An arginine projects from a strand of the target, a cysteine dioxygenase from Pseudonocardiaceae, offering hydrogen bonds to whatever lies alongside it. Here its neighbour is a 67-residue minibinder.

Target sequence: MFAVPENTVALAAAPEVKHPARIAIEYALDRDRWRNQLRYDPAERFSVLLDRTDDHEIWLMSWLPGQSTDLHDHGSATGAFTIVSGVLTEQVMRTGDTLHLRPGQSRVFAPHYVHQVANQGADPAVSIHVYRATREMRTYP

Starting binder: MKIRKFYLKKYGAAAFKIEDGDETKYIIEFIDEGETKYYGAEVDEDNLTLSKIVADTFEEVIKKVLQ

The predicted pose of the binder on its target:
């Protein structure tokens, strides 16, 4: 069903800018980079900027049961997030699909991808999110 | 079994599409700073999800993905 273009060629070894997904996974695996900044906020979803480079913003987020984002996109930037603990549910706007994301899994999103992320489970969740440093975000009703 | 390598321009990542009988599997390749990692993945029109299946070589990751 899903077609991937056969004529696309991946040639460049361009190691200078690491992929957002690689960064998210590396941060998730290195607890010393975030464990002292982890908090849970009963009033709203917790988020804190762990680092900002010329190319990326790296965020730590935690989600008590019932917490969610608005429906949104990330503008023209590619980004990613990885699940550290707990389970997050992602609602994909275009398809109406619901995805359940577990520790060790990562989502990579294309420019203008519209989704909502929520903790619909009974346990707290923790995730690491990486975005291009000059990103634009739009929320939808 | 067919294996094709291609670039997912909208996600900024190289991928392998593996067709084995009636099954289709995907592997994402990242090469940066002299390091290569391969991830099992699910790919469709609007989605790229990396699984926890990961390896440093293609030979190892394909074995894990096909288990």
């Amino acid at each position: 069903m899903f077609a991937v273009p056969e004529n696309t060629v991946a040639l460049a070894a361009a190691p200078e800018v690491k992929h957002p997904a690689r960064i998210a996974i590396e941060y998730a695996l290195d607890r010393d980079r975030w464990r002292n900044q982890l908090r849970y906020d009963p009033a709203e979803r917790f988020s804190v900027l762990l680092d900002r480079t010329d190319d990326h913003e790296i965020w730590l987020m935690s989600w008590l049961p019932g917490q969610s984002t608005d429906l949104h996109d990330h503008g023209s930037a590619t980004g990613a997030f990885t699940i550290v603990s707990g389970v997050l549910t992602e609602q994909v706007m275009r398809t109406g699909d619901t995805l359940h994301l577990r520790p060790g899994q990562s989502r990579v999103f294309a420019p203008h991808y519209v989704h909502q992320v929520a903790n619909q489970g009974a346990d707290p969740a923790v995730s690491i999110h990486v975005y291009r440093a000059t990103r634009e975000m739009r929320t939808y009703p | 079994m067919k294996i094709r390598k291609f670039y997912l321009k909208k996600y900024g990542a190289a991928a392998f599409k593996i067709e084995d009988g009636d099954e289709t599997k995907y592997i994402i390749e990242f090469i940066d700073e002299g390091e290569t990692k391969y991830y099992g993945a699910e790919v469709d029109e609007d989605n790229l999800t990396l699984s926890k299946i990961v390896a440093d070589t293609f030979e190892e990751v394909i074995k894990k993905v096909l288990q």

That arginine is the target's Arg107. Binder residues 47 to 50 pair with its strand, while another part of the binder's sheet covers the target helix carrying Arg22. All structures and binding effects here are computed, not measured, and may be mistaken. Each round edits the parent sequence, meaning the best binder so far.

Q: Rank Phe6Val + Leu50Ile against the parent sequence: which binds more strongly?

A: The parent, by prediction. Binder Phe6 touches target Val4, and binder Leu50 rests on target Ser106 and Val108. The variant has no reliable placement. A shorter reach at 6 or altered branching at 50 could be responsible.

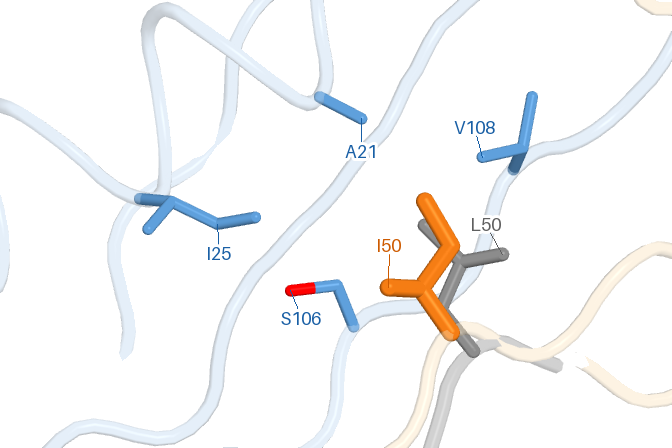
Leu50Ile near target Ala21, Ile25, Ser106 and Val108, with the old side chain gray, the new one orange and target residues blue. Only one of the repeated predictions is pictured each time, with dashes for its possible hydrogen bonds; the discussion ignores those that don't recur across predictions.

Q: Good or bad for binding: Leu50Gln?

A: Very bad, the prediction says. Glutamine could keep leucine's backbone hydrogen bond to target Ser106, but its polar amide probably suits the greasy target Val108 poorly. No dependable pose emerges to confirm this.

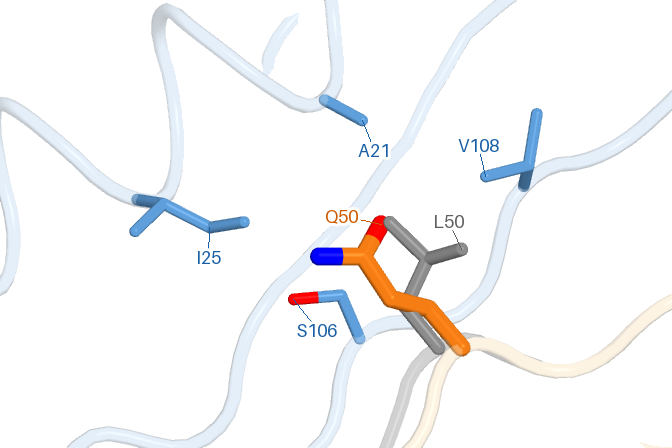
Leu50Gln overlaid on the parent's pose, near target Ser106 and Val108.

Q: If Tyr7Phe + Lys10Ala were the only difference from the parent sequence, would binding stay the same?

A: No, it is expected to decrease. Binder Tyr7 lies against target Thr8, and binder Lys10 against target Ala110. Removing a hydroxyl and most of the lysine leaves the docking uncertain, and either loss could matter.

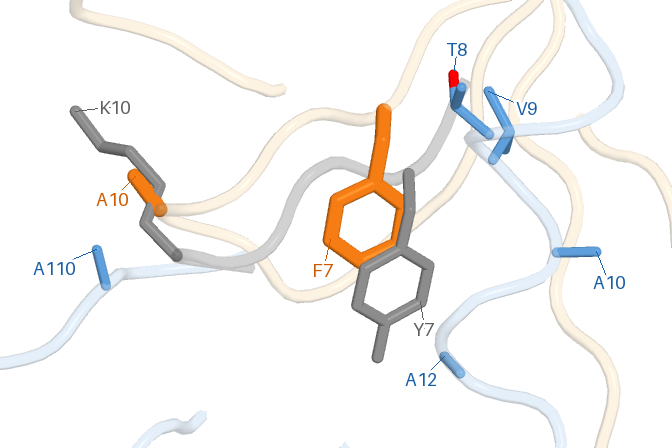
Tyr7Phe + Lys10Ala near target Thr8, Val9 and Ala110.

Q: Is Asp44Val bad news for binding?

A: Yes, predicted binding suffers greatly. Asp44, on the binder's fourth strand, has no steady target partner in the parent, and the variant cannot be placed with confidence, so these contacts do not explain the drop.

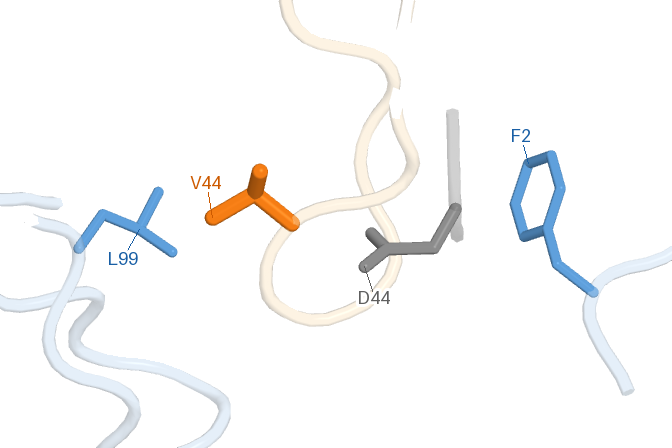
Asp44Val overlaid on the parent's pose, near target Phe2 and Leu99.

Q: Is Phe30Tyr + Asp32Glu an upgrade?

A: No, a large predicted downgrade, with no trustworthy pose. Binder Phe30 nestles against target His19, Ala21 and Arg22, while binder Asp32 touches target Lys18 and forms a salt bridge with Arg22. Both edits lengthen a side chain, which may crowd a close fit.

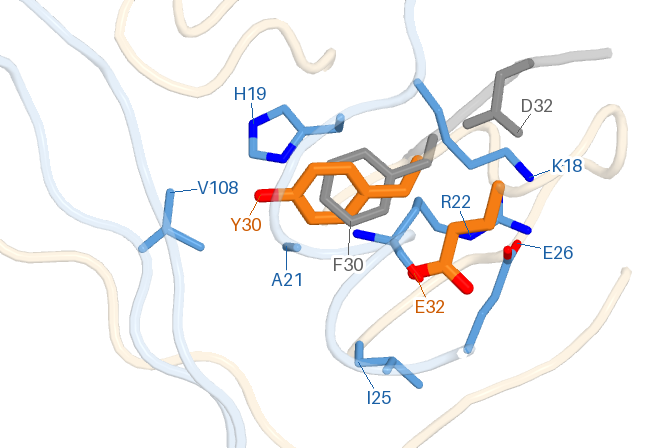
Phe30Tyr + Asp32Glu overlaid on the parent's pose, near target Lys18, His19, Ala21 and Arg22.

Q: Which binds more strongly, Arg4Asn or the parent sequence?

A: Neither; they are modelled as equivalent. Neither side chain at this spot on the binder's first strand steadily touches the target. The pose shifts and binder Glu35 no longer sits by the like-charged target Glu26, without net benefit. The parent stays.

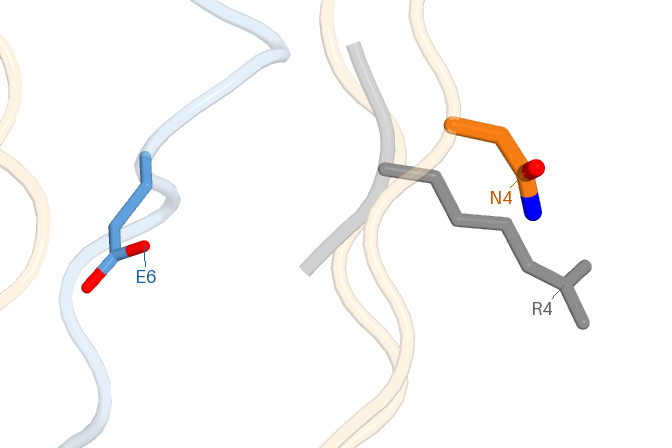
Arg4Asn near target Glu6.

Q: Good or bad for binding: Phe30Ile + Tyr39Trp?

A: Bad, by a wide computed margin. Both original rings cover the target helix, with binder Tyr39 against target Arg22 and Ile25. Losing one ring and enlarging the other may spoil that fit, though the new contacts are unresolved and the effects cannot be separated.

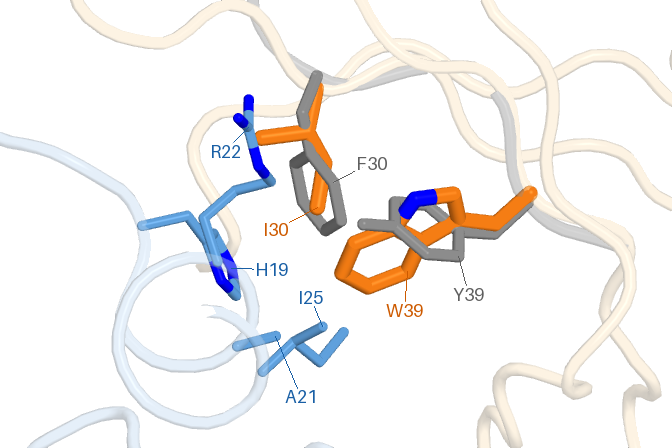
Phe30Ile + Tyr39Trp overlaid on the parent's pose, near target His19, Ala21, Arg22 and Ile25.

Q: With Thr49Gln as the only edit, would binding remain the same?

A: No, it is predicted to fall. Thr49, in the binder's pairing strand, leans on target Arg107 and hydrogen-bonds to it. Glutamine is also polar, but the variant finds no clear position, perhaps because short, branched threonine holds a strand better.

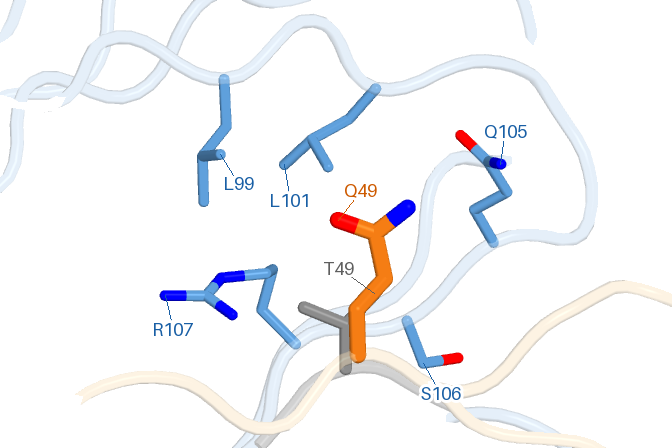
Thr49Gln near target Gln105, Ser106 and Arg107.

Q: Is Val43Lys bad news for binding?

A: Yes, modelled binding drops sharply and the pose becomes doubtful. Binder Val43 has no lasting target contact to account for this. A charge replacing a strand-favoring hydrophobic residue may disturb the binder's own fold.

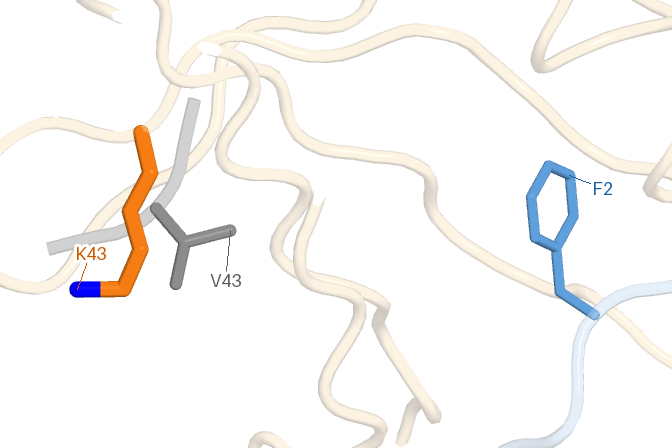
Val43Lys near target Phe2.

Q: Is Glu33Trp an upgrade?

A: No, a predicted downgrade. Glu33 reaches from a binder loop to form a salt bridge with target Lys18. Where tryptophan would sit is unclear, but it cannot supply that charge, which may explain the loss.

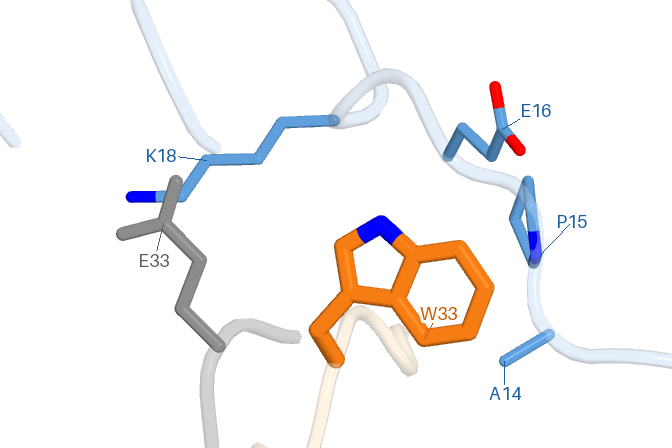
Glu33Trp near target Pro15, Glu16 and Lys18.

Q: Rank Thr49Asn against the parent sequence: which binds more strongly?

A: The parent is expected to. Asparagine is shorter than glutamine, yet it too yields no reliable pose. Polarity alone seems insufficient beside target Arg107, and threonine's shape probably counts.

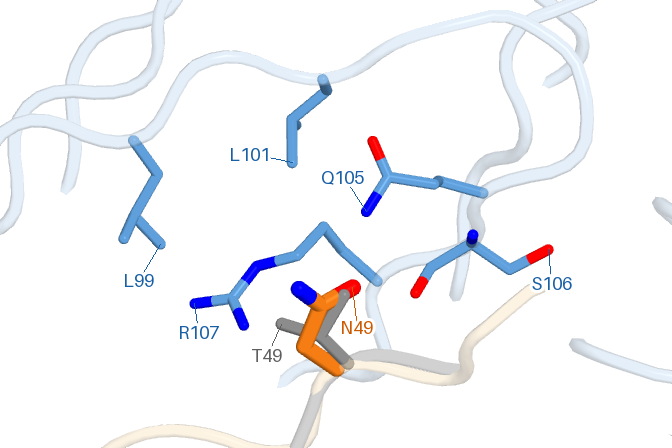
Thr49Asn near target Gln105, Ser106 and Arg107.

Q: Good or bad for binding: Arg4Ala + Leu48Asp?

A: Very bad, as computed, with the docking unsettled. Binder Leu48 makes backbone hydrogen bonds with target Arg107 and Val108 and presses against the valine. A charge beside that nonpolar surface is the likelier cause, since binder position 4 tolerated asparagine, but this round isolates neither edit.

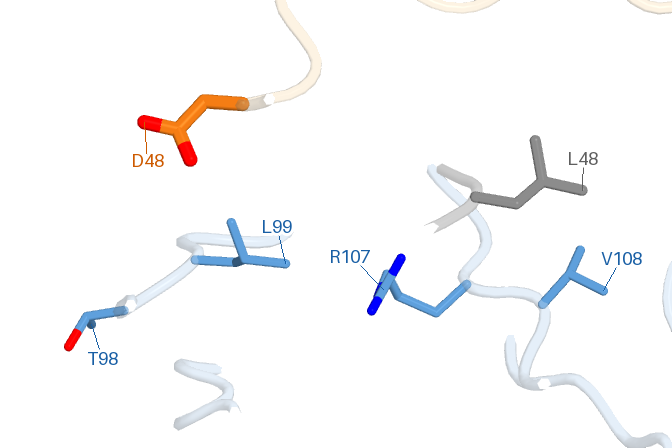
Leu48Asp overlaid on the parent's pose, near target Leu99, Arg107 and Val108.

Q: If Tyr39Thr were the only difference, would binding hold steady?

A: No, it is predicted to decrease. The tyrosine reaches from the binder's fourth strand to target Arg22 and Ile25. Threonine is probably too short to do so, though its placement is uncertain.

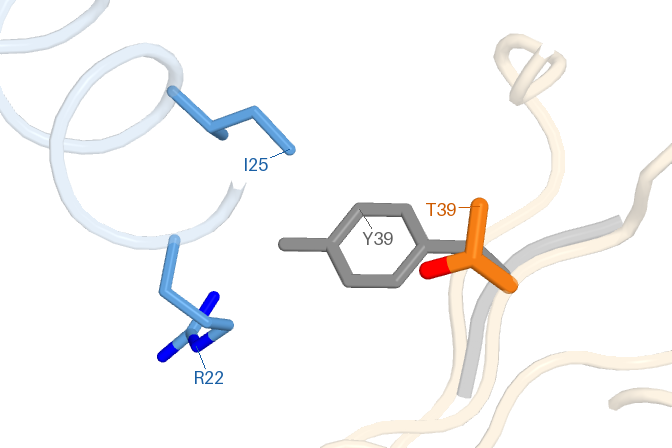
Tyr39Thr near target Arg22 and Ile25.

Q: Is Lys17Tyr bad news for binding?

A: No, the prediction is neutral. Neither lysine nor tyrosine at this site on the binder's second strand keeps contact with the target. The starting binder remains the parent sequence.

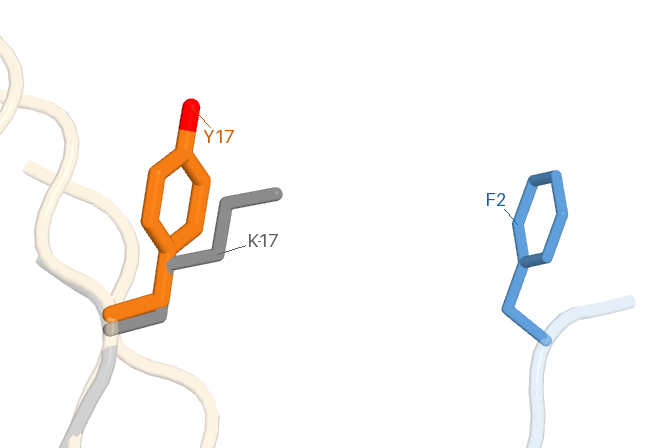
Lys17Tyr near target Phe2.

Q: Is Ala13Val an upgrade?

A: Yes, a large predicted upgrade. Ala13, on the binder's second strand, only grazes target His19, whereas valine settles against it. Binder Tyr39 also gains a hydrogen bond to target Arg22. The extra methyl groups plausibly fill a gap, and valine may steady the strand too. The edit is carried forward.

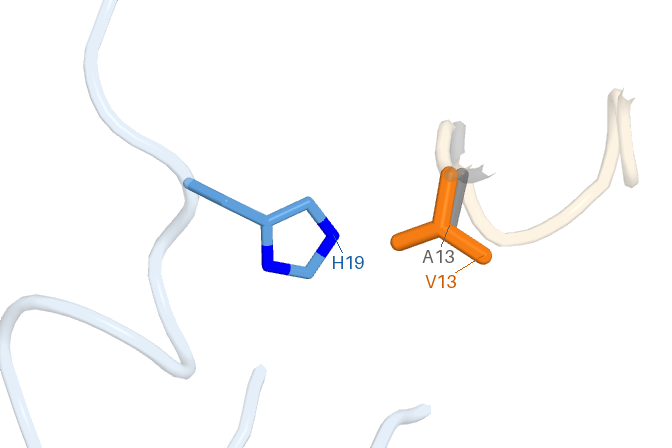
Ala13Val near target His19.

Q: Rank Glu35Pro + Ile62Leu against the parent sequence: which binds more strongly?

A: The variant appears stronger in the prediction. Binder Glu35 forms a salt bridge with target Arg22 but lies near the negative target Glu26. Proline removes that loop charge and hydrogen-bonds to Arg22 through its backbone. In the binder's helix, Leu62 reaches target Phe2, where isoleucine has no steady contact.

Binder Asp32 adds packing against target Arg22 and a hydrogen bond to the target's His19 backbone, and binder Glu33 meets target Glu16. In exchange, Arg22 loses its contact with binder Lys37 and its hydrogen bond with binder Tyr39, and binder Leu50 leaves target Val108. Relieved repulsion, a stiffer loop or the new helix contact could each help. Both edits are kept.

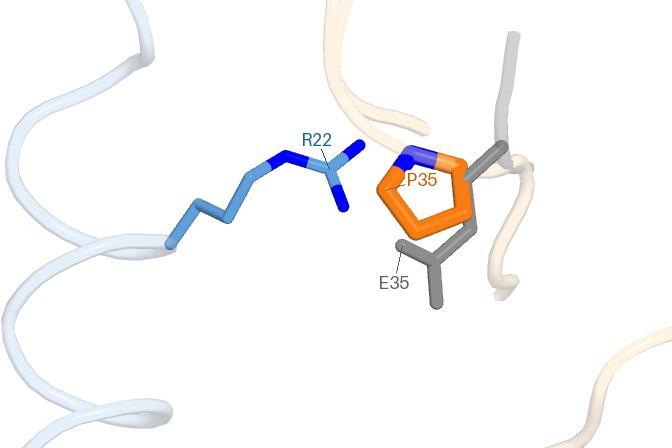
Glu35Pro near target Arg22.

Q: Good or bad for binding: Tyr11Leu?

A: Good, by prediction. Leucine in this binder loop keeps tyrosine's backbone hydrogen bond to target His19 and its packing against target Val108, Phe109 and Ala110. The pose shifts: binder Asp44 gains a salt bridge with target Arg94, and binder Glu45 rests against that arginine. Binder Lys10 trades target Ala110 for a backbone hydrogen bond to target Thr78, while binder Val13 no longer presses on target His19. The smaller side chain may let the binder seat more comfortably. The edit is kept.

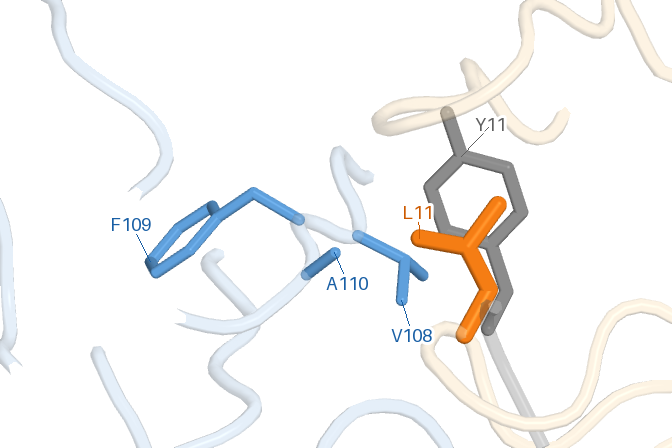
Tyr11Leu near target Val108, Phe109 and Ala110.

The best design overall carries Tyr11Leu + Ala13Val + Glu35Pro + Ile62Leu. Its interface is modelled with confidence, and it is predicted to bind far better than the start.

Final binder: MKIRKFYLKKLGVAAFKIEDGDETKYIIEFIDEGPTKYYGAEVDEDNLTLSKIVADTFEEVLKKVLQ

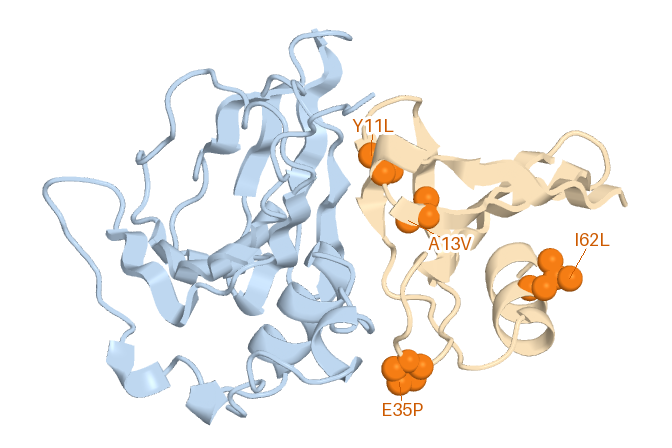
The whole final complex, with the target pale blue, the binder pale orange and side chains that differ from the start as orange spheres.

The predictions favor a binder strand paired with target Ser106 to Val108, with leucines at binder positions 48 and 50 and threonine between them to meet target Arg107. Over the target helix they favor the binder's Phe30 and Tyr39 rings. Acidic binder residues suit the target's other arginines here: Asp32 for Arg22, and Asp44, Glu45 and Asp46 for Arg94. Moderately sized hydrophobic side chains do well at binder positions 11 and 13, as does proline at 35 together with leucine at 62.

They disfavor amide side chains at binder positions 49 and 50, threonine at 39, tryptophan at 33, lysine at 43 and valine at 44. Replacing binder Phe30 or putting a charge at 48 also looks risky, though that evidence comes only from paired edits.